# Mutations at the interface of a nanobody with a VapC family toxin

The starting design is a 114-residue nanobody (VHH) directed at a type II toxin-antitoxin system VapC family toxin from Ignavibacteria. All structures and outcomes here are computed predictions, not laboratory measurements.

Target sequence: MKNKGILIDSDVIIWFLRGKPEVVEKLSILFDSSHLFVSVITITGIFARAKKSEIKIIDDLFTSLGIVEINTKIVKLAGSFINEYRKSSMVEIADDLIAASVKINNLMFFTFNKKHYPMCGNEELL

Starting nanobody sequence: QVQLVETGGGLVQPGGSLRLSCTASGFDFSDSVMTWYRQAPGKQRELVAVIIPIGGIPNYTDSVRGRFTISRDNTKNMVYLQMNSLKPEDTAVYYCNVFLSSSWGQGTQVTVSS

The predicted pose of the binder on its target:
């Protein structure tokens, strides 16, 4: 667990920006004990919703996180998830890319939207 | 370097009030997430309140919600914790901090006892 990095999903970041104490405290603990990452997909989603006044705190947070880029291995694996979970109303294309990023990079995954990630097992989910 | 100085603690009876102050320097205060923690004897330090820099609604743990109010003054680089309806279980050393800082002030002792 301590040797694996942790990918942080957008809902966790959103609750942090809203100051939810349980999330702020959890992230503080994780920053102290682990390497934390964010996907470029998540970065896009956060900036799409960000108020102008939030940009600096978001940028500062992202400089404290490792960034997971999307590459060919990730998109190929995400394509297989799209095919496998085509009929699920809870799994969107962005979820497939994030899940593929978790698996290709051998990361743990911190999300409050576990229903969106049926391809992730309990050994990957925090 | 981050520097934090907490003041305003003291001895108060149950049901009383105190206002803690935190003077902060060494970082961009107006764009920082500020926190209050407390540490009771023999316990680990625990977060009690958070305030987001940009006019954000303050947030609290359930144990203090409705009784404590966190606020900030960006012109003075100060964070406050107004504590009302104090209980003996609020007895602790109170610390302010900025998110992710490993630097701590000396804290300020709050003792709630009859």
């Amino acid at each position: 667990m301590k040797n694996k990095g942790i990918l942080i999903d957008s809902d966790v970041i959103i609750w942090f920006l809203r100051g939810k104490p349980e999330v702020v405290e959890k992230l503080s603990i994780l920053f102290d004990s682990s390497h934390l990452f964010v996907s470029v997909i998540t970065i896009t989603g956060i900036f799409a919703r960000a108020k102008k006044s939030e940009i600096k705190i978001i940028d500062d947070l992202f400089t404290s996180l490792g960034i997971v880029e999307i590459n060919t291995k990730i998109v190929k694996l995400a394509g297989s998830f799209i095919n496998e979970y085509r009929k699920s109303s809870m799994v969107e294309i962005a979820d497939d890319l994030i899940a593929a990023s978790v698996k290709i990079n051998n990361l743990m995954f911190f999300t409050f939207n576990k229903k969106h990630y049926p391809m992730c097992g309990n050994e990957e989910l925090l | 370097q981050v520097q934090l100085v907490e003041t305003g603690g003291g001895l108060v009876q149950p049901g009383g009030s105190l206002r803690l102050s935190c003077t902060a320097s060494g970082f961009d205060f107006s764009d920082s997430v500020m926190t209050w923690y407390r540490q009771a004897p023999g316990k680990q330090r625990e977060l009690v309140a958070v305030i987001i820099p940009i006019g954000g609604i303050p947030n609290y743990t359930d144990s203090v919600r409705g009784r404590f109010t966190i606020s900030r003054d960006n012109t003075k680089n100060m964070v406050y914790l107004q504590m009302n309806s104090l209980k003996p279980e609020d007895t602790a050393v109170y610390y302010c901090n900025v998110f992710l800082s490993s630097s701590w002030g000396q804290g300020t002792q709050v003792t709630v006892s009859s």

Numbering is sequential along each chain, and residues belong to the nanobody unless marked as the target's. CDR2 lies along the target's Leu17 to Pro21 stretch, which includes a short loop, and reaches helical target residues Ser53 and Ile57. Framework residues Leu47 and Thr61 meet target Pro21, with Leu47 also covering target Val24 and Glu25. CDR3 sets Phe99 and Leu100 against a largely hydrophobic helical surface, and Asp31 of CDR1 rests against target Lys56.

Each design is compared with the parent sequence, meaning the best one found up to that point.

## 1. I52M and P58T

In CDR2, Ile52 touches target Leu17, Gly19 and Ile57, while Pro58 has no stable contact. Predicted engagement of the target by this variant intensifies greatly, and it becomes the parent sequence.

Met52 trades target Ile57 for target Phe16, and the nanobody's Ile57 now meets target Arg18. Thr58 stays clear of the target. The longer, flexible methionine may reach the aromatic ring more easily, though removing proline could also relax the loop.

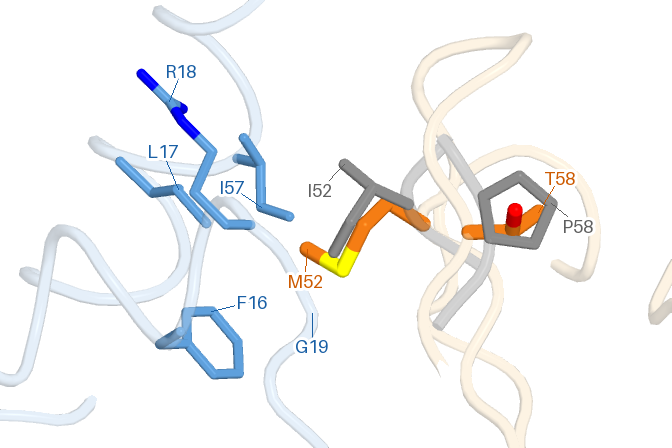
I52M and P58T near target Phe16, Leu17, Gly19 and Ile57, with old side chains gray, new ones orange and target residues blue. Each close-up shows one of several predicted models, with close polar atoms joined by dashes; a bond that most other predictions lack is treated as absent in the text.

## 2. D31S

In the current parent, Asp31 of CDR1 only grazes target Lys56. Due to D31S, the modelled interaction is undermined, and the parent is kept.

Ser31 rests against the lysine and Val33 gains target Ile57, so lost contact is not the explanation. Removing a negative charge beside a positive side chain is a plausible cost.

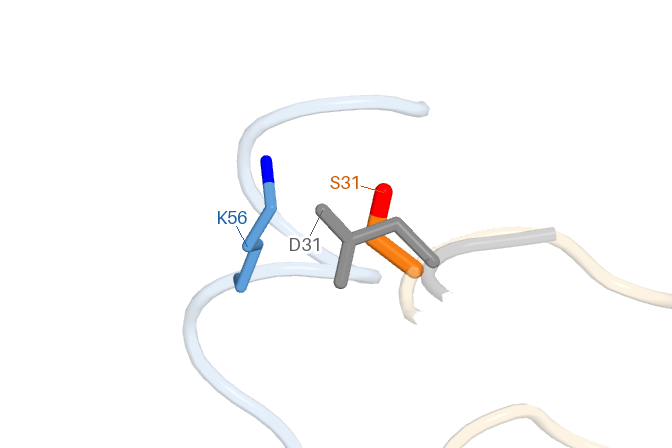
D31S beside target Lys56.

## 3. I54L and L100R

Ile54 in CDR2 contacts target Ser53, and Leu100 in CDR3 contacts target Phe31. Under I54L and L100R, predicted binding is much worse, and neither is adopted.

Both contacts survive, and Arg100 adds a hydrogen bond to target Ser64. However, Val50 and Met52 lose target Gly19, and Thr61 loses target Pro21. The pair seems to loosen the hold on the target loop by more than the new bond can repay.

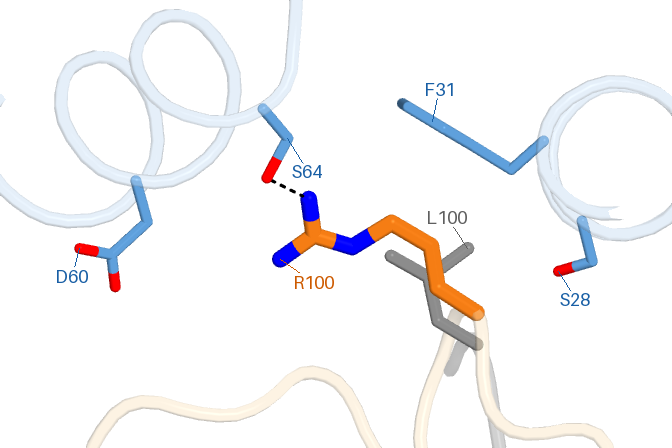
L100R with target Ser28, Phe31, Asp60 and Ser64.

## 4. I54V

This mutation shortens Ile54, the CDR2 residue against target Ser53. With I54V, predicted affinity improves over the parent sequence, and the mutation is carried forward.

Val54 touches the same serine, so the contacts leave the gain unexplained. A smaller side chain that remains β-branched may sit more comfortably against the helix.

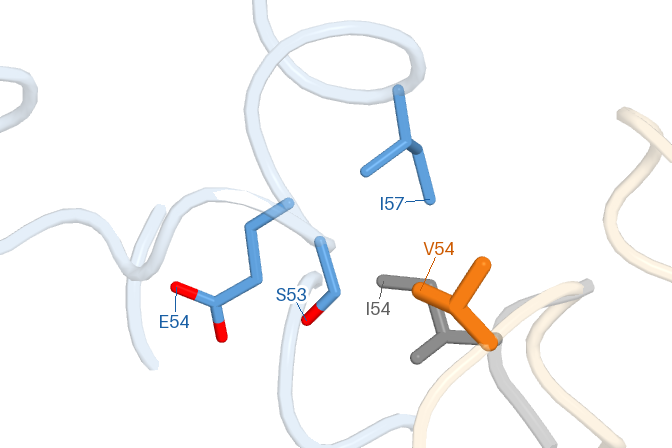
I54V with target Ser53, Glu54 and Ile57.

## 5. V50T and N59W

In CDR2, Val50 covers target Gly19, Pro21 and Val24. Asn59 hydrogen-bonds to the backbone of target Arg18 and lies along target Gly19, Lys20 and Pro21. The variant is predicted to be a far worse binder and is set aside.

It cannot be placed reliably on the target. Threonine puts a hydroxyl into a nonpolar contact, and tryptophan replaces a small amide with a bulky ring, so either could be responsible.

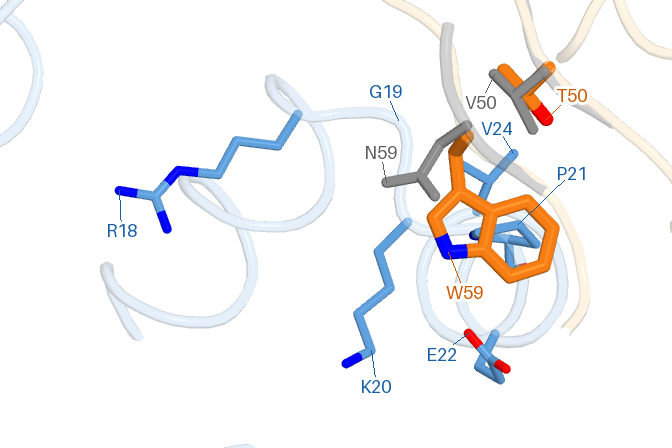
V50T and N59W laid onto the parent's pose, near target Arg18, Gly19, Pro21 and Val24.

## 6. I57F and F99Y

The nanobody's Ile57, in CDR2, leans on target Arg18. Phe99, in CDR3, nestles among target Phe16, Val24, Leu27, Ser28 and Phe31. Modelled engagement by this variant wanes sharply, leaving the parent in place.

No dependable binding geometry emerges. Tyrosine's hydroxyl may be poorly accommodated in the mostly hydrophobic pocket, although the larger ring at position 57 could contribute.

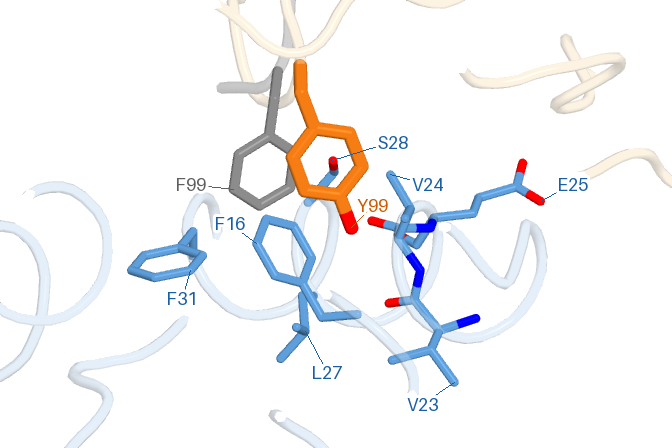
F99Y laid onto the parent's pose, among target Phe16, Val24, Leu27, Ser28 and Phe31.

## 7. D31Y and V50I

Asp31 now rests against target Lys56, and Val50 against target Gly19, Pro21 and Val24. Due to these mutations, the predicted interaction is severely undermined, and both are dropped.

The variant's position on the target is uncertain. Tyrosine removes the charge near the lysine, while isoleucine may crowd the target loop; their effects cannot be separated.

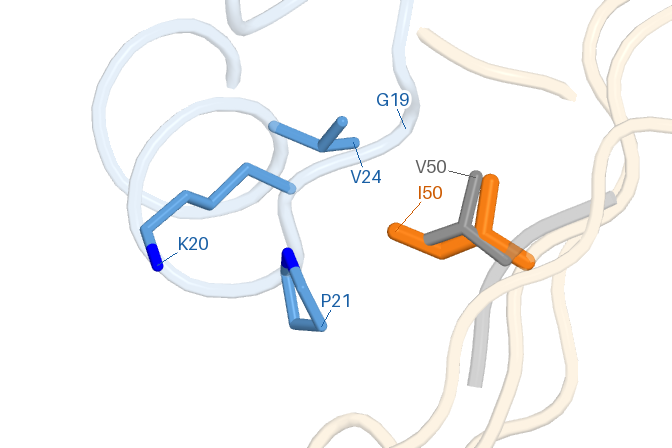
V50I with target Gly19, Lys20, Pro21 and Val24.

## 8. N59R and L100R

Asn59 bonds to the backbone of target Arg18 and follows the adjoining loop, while Leu100 touches target Phe31. Under this pair, binding is expected to be much worse, so the parent stands.

Arg59 keeps the backbone bond but loses target Lys20. Arg100 keeps target Phe31 and again bonds to target Ser64. Elsewhere, Met52 loses target Phe16, the nanobody's Ile57 loses target Arg18, and Thr61 loses target Pro21. The long, charged side chains may shift the nanobody enough to disturb its packing.

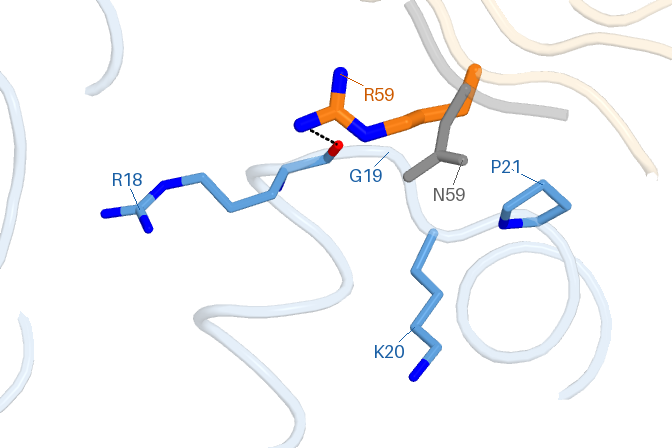
N59R with target Arg18, Gly19, Lys20 and Pro21.

## 9. D31S and N59S

Serine replaces both Asp31, beside target Lys56, and Asn59, which bonds to the backbone of target Arg18. Predicted affinity falls far below that of the parent sequence, which is retained.

The complex has no well-defined arrangement. D31S was already unfavorable in an earlier parent, and Ser59 may also be too short to reach the target backbone.

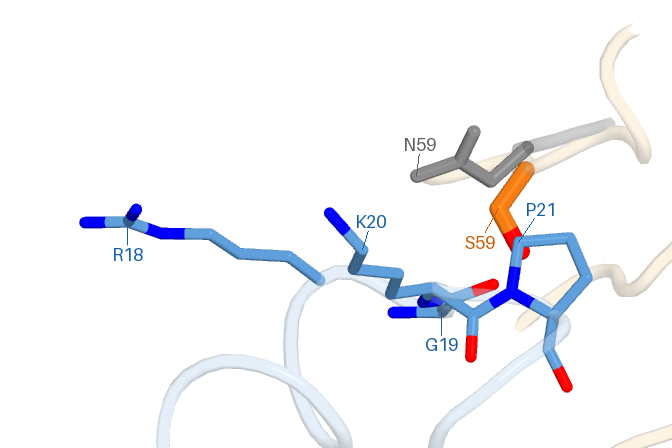
N59S laid onto the parent's pose, beside target Arg18, Gly19, Lys20 and Pro21.

## 10. D31S and T35Y

Both positions lie in CDR1, where Asp31 contacts target Lys56 and Thr35 just brushes target Val24. The result is a much worse predicted binder, and it is discarded.

No reliable placement is found. Tyrosine may need more room than position 35 offers, but the loss of Asp31 could account for the decline by itself.

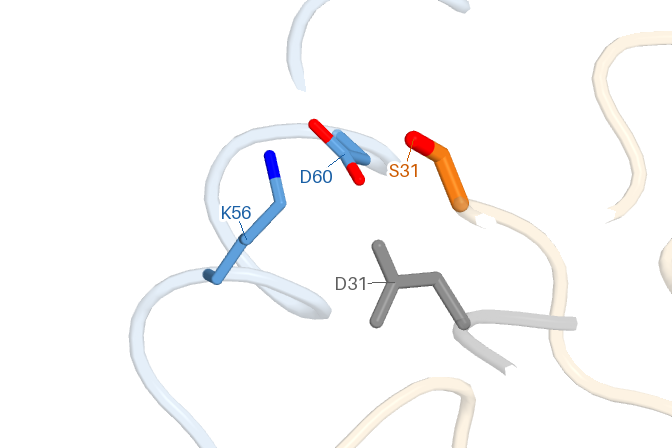
D31S with target Lys56 and Asp60.

## 11. T35S and M52I

Thr35 lightly touches target Val24, and Met52 meets target Phe16, Leu17 and Gly19. Computed engagement by this variant wanes, and the parent is unchanged.

Ser35 still skims the valine, whereas Ile52 keeps target Leu17 and Gly19 but loses Phe16. Since Thr58 is still present, this suggests that methionine contributed to the gain in design 1, although T35S prevents a clean assignment.

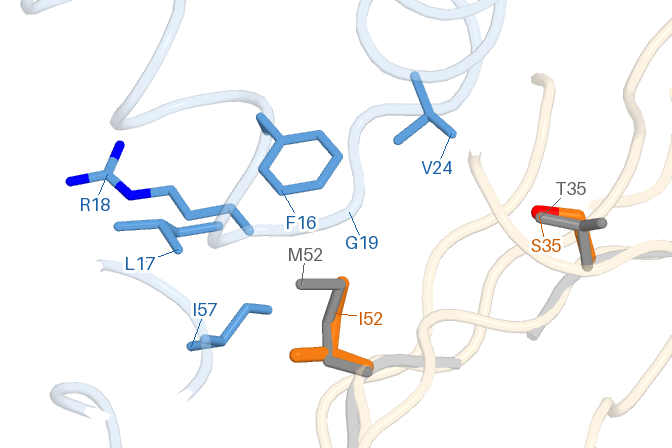
T35S and M52I with target Phe16, Leu17, Gly19 and Val24.

## 12. D31S

Asp31, against target Lys56, is again mutated alone, now in the parent that carries Val54. Due to D31S, the predicted interaction is strongly undermined, and aspartate stays.

Ser31 still touches the lysine. As in design 2, contact alone is not enough, which points to a role for the negative charge.

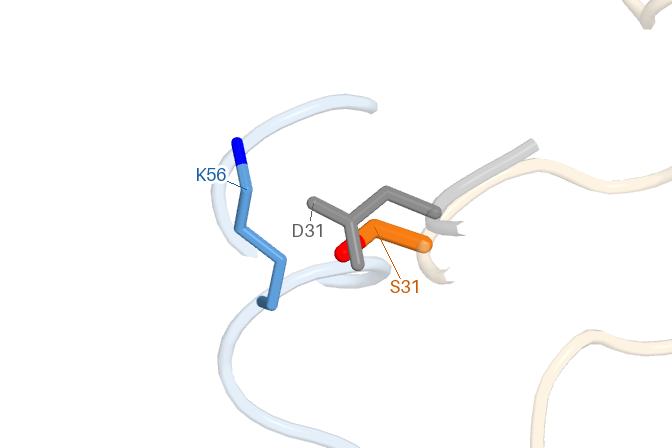
D31S next to target Lys56.

## 13. N59E and F99T

Asn59 bonds to the backbone of target Arg18, and Phe99 fills the pocket between target Phe16 and Phe31. Under N59E and F99T, modelled binding is far worse, and neither is kept.

The nanobody has no convincing position on the target. Glutamate lacks asparagine's side-chain hydrogen-bond donor, and threonine would leave much of the pocket empty. Either loss could matter.

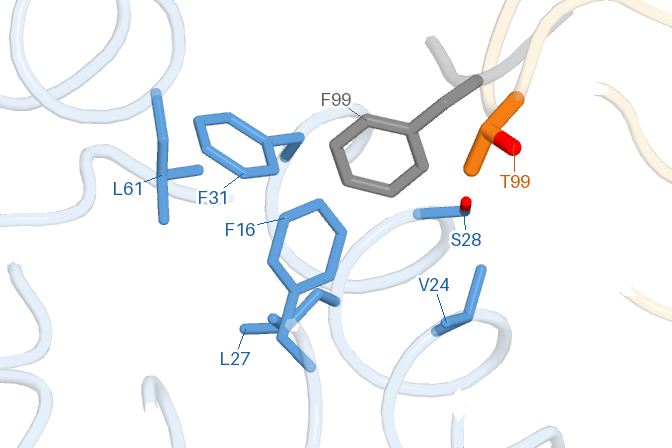
F99T laid onto the parent's pose, among target Phe16, Val24, Leu27, Ser28 and Phe31.

## 14. I57N and F99M

The nanobody's Ile57 contacts target Arg18, while Phe99 occupies the hydrophobic pocket. Expected affinity drops steeply relative to the parent sequence, which remains in use.

How this variant would dock is unresolved. Methionine is hydrophobic but may not reproduce the fit of a flat aromatic ring, and the polar residue at position 57 is a confounding change.

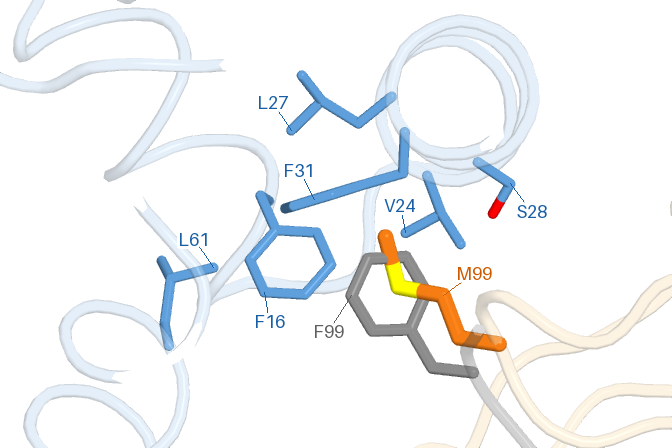
F99M with target Phe16, Val24, Leu27, Phe31 and Leu61.

## 15. G55S and L100P

Gly55 in CDR2 has no persistent target contact, and Leu100 in CDR3 touches target Phe31. The variant is a better predicted binder and becomes the parent sequence.

Ser55 grazes target Ser53, Pro100 keeps target Phe31, and framework Tyr37 gains target Glu25. Proline may stiffen CDR3 next to Phe99, and serine may restrain CDR2, but neither mutation is tested alone.

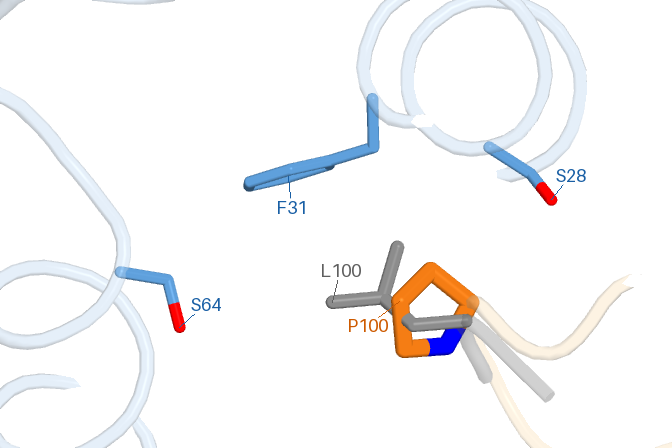
L100P with target Ser28, Phe31 and Ser64.

## 16. N59S and P100F

Asn59 bonds to the backbone of target Arg18 and touches target Gly19 and Pro21, while Pro100 rests on target Phe31. Predicted engagement by this variant wanes markedly, and it is not carried forward.

Its binding mode is undetermined, as with the earlier design containing N59S. Serine may forfeit the backbone bond, and phenylalanine would remove any rigidity supplied by proline.

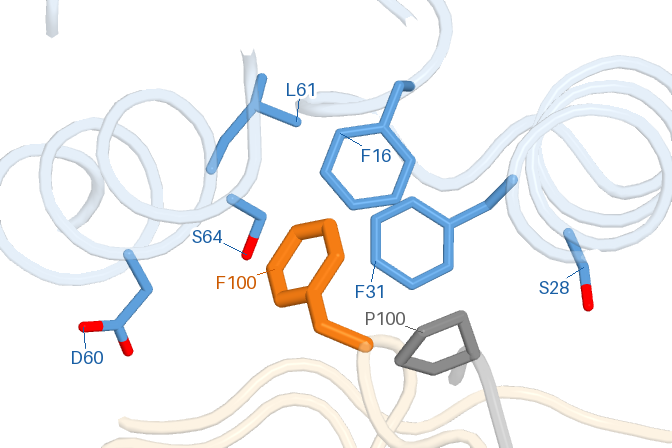
P100F with target Phe16, Ser28, Phe31 and Leu61.

## 17. I57D

The nanobody's Ile57 lies against target Arg18. With I57D, the modelled interaction is essentially undisturbed in strength, and the parent is retained.

Asp57 forms no lasting contact, despite a charge complementary to the arginine, and Met52 loses target Gly19. Position 57 thus appears peripheral, which makes the Phe99 mutations the likelier culprits in designs 6 and 14.

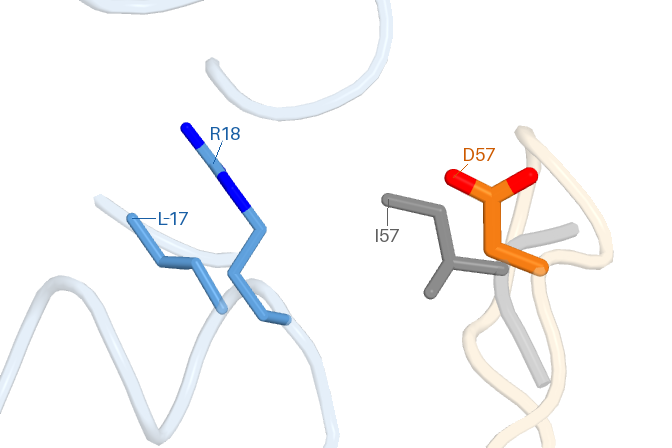
I57D near target Leu17 and Arg18.

## 18. F99E and P100Y

In CDR3, Phe99 sits in the hydrophobic pocket, and Pro100 joins it against target Phe31. Under F99E and P100Y, predicted binding is much worse, and both are rejected.

No trustworthy arrangement is obtained. Burying a carboxylate among nonpolar side chains would be costly, and tyrosine adds bulk while removing proline's backbone constraint.

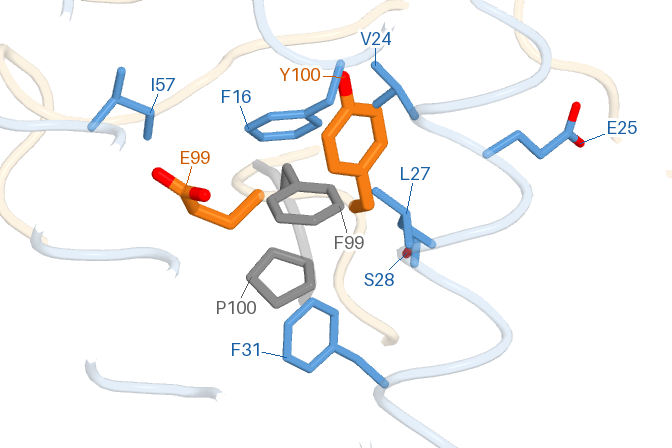
F99E and P100Y laid onto the parent's pose, near target Phe16, Val24, Leu27 and Phe31.

## 19. N59M

Asn59, which bonds to the backbone of target Arg18 and touches target Gly19 and Pro21, is mutated alone. Predicted affinity is greatly diminished versus the parent sequence, so asparagine is kept.

The variant cannot be confidently positioned, and here the loss belongs to position 59. Methionine's side chain cannot donate the hydrogen bond. Because Arg59 kept that bond in a design that also fared poorly, compact size may matter as well.

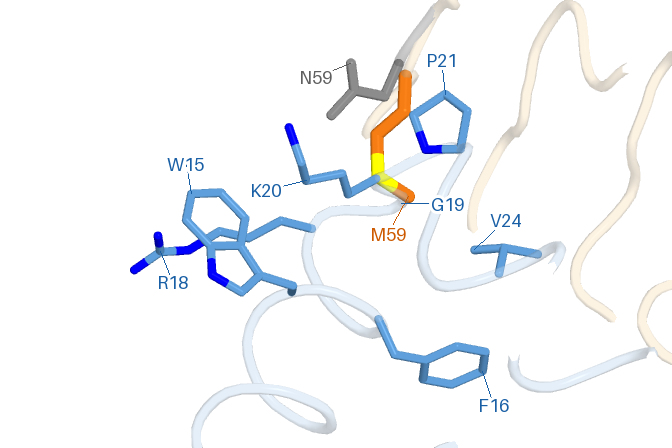
N59M laid onto the parent's pose, near target Arg18, Gly19, Lys20 and Pro21.

## The final design and what the target favors

Design 15 is the best overall, carrying I52M, I54V, G55S, P58T and L100P. Its interface is modelled with confidence, and its predicted binding is far better than that of the starting design.

Final nanobody sequence: QVQLVETGGGLVQPGGSLRLSCTASGFDFSDSVMTWYRQAPGKQRELVAVIMPVSGITNYTDSVRGRFTISRDNTKNMVYLQMNSLKPEDTAVYYCNVFPSSSWGQGTQVTVSS

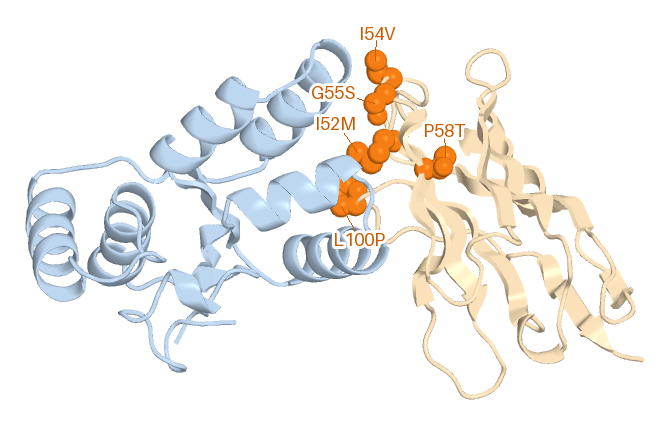
The whole final complex, with the target pale blue, the nanobody pale orange and side chains that differ from the start as orange spheres.

The predictions favor close, largely hydrophobic packing around the target's Phe16 to Phe31 region. Phe99 fills the pocket there, and every design replacing it fares far worse, though always alongside another mutation. Val50 and framework Leu47 cover target Pro21 and Val24, and Met52 extends the packing to target Phe16.

The clearest polar preferences are for Asn59, a compact hydrogen-bond donor to the backbone of target Arg18, and for acidic Asp31 beside target Lys56. Single mutations support both. Valine is preferred to isoleucine against target Ser53, and Pro100 against target Phe31 is favored in combination with Ser55. The nanobody's position 57 tolerates aspartate without benefit.

The predictions argue against removing the charge at position 31 or replacing Asn59. Less directly, they disfavor polar or nonaromatic residues at position 99 and arginine or aromatic residues at position 100. A new hydrogen bond at the edge is not expected to compensate for lost packing along the target loop.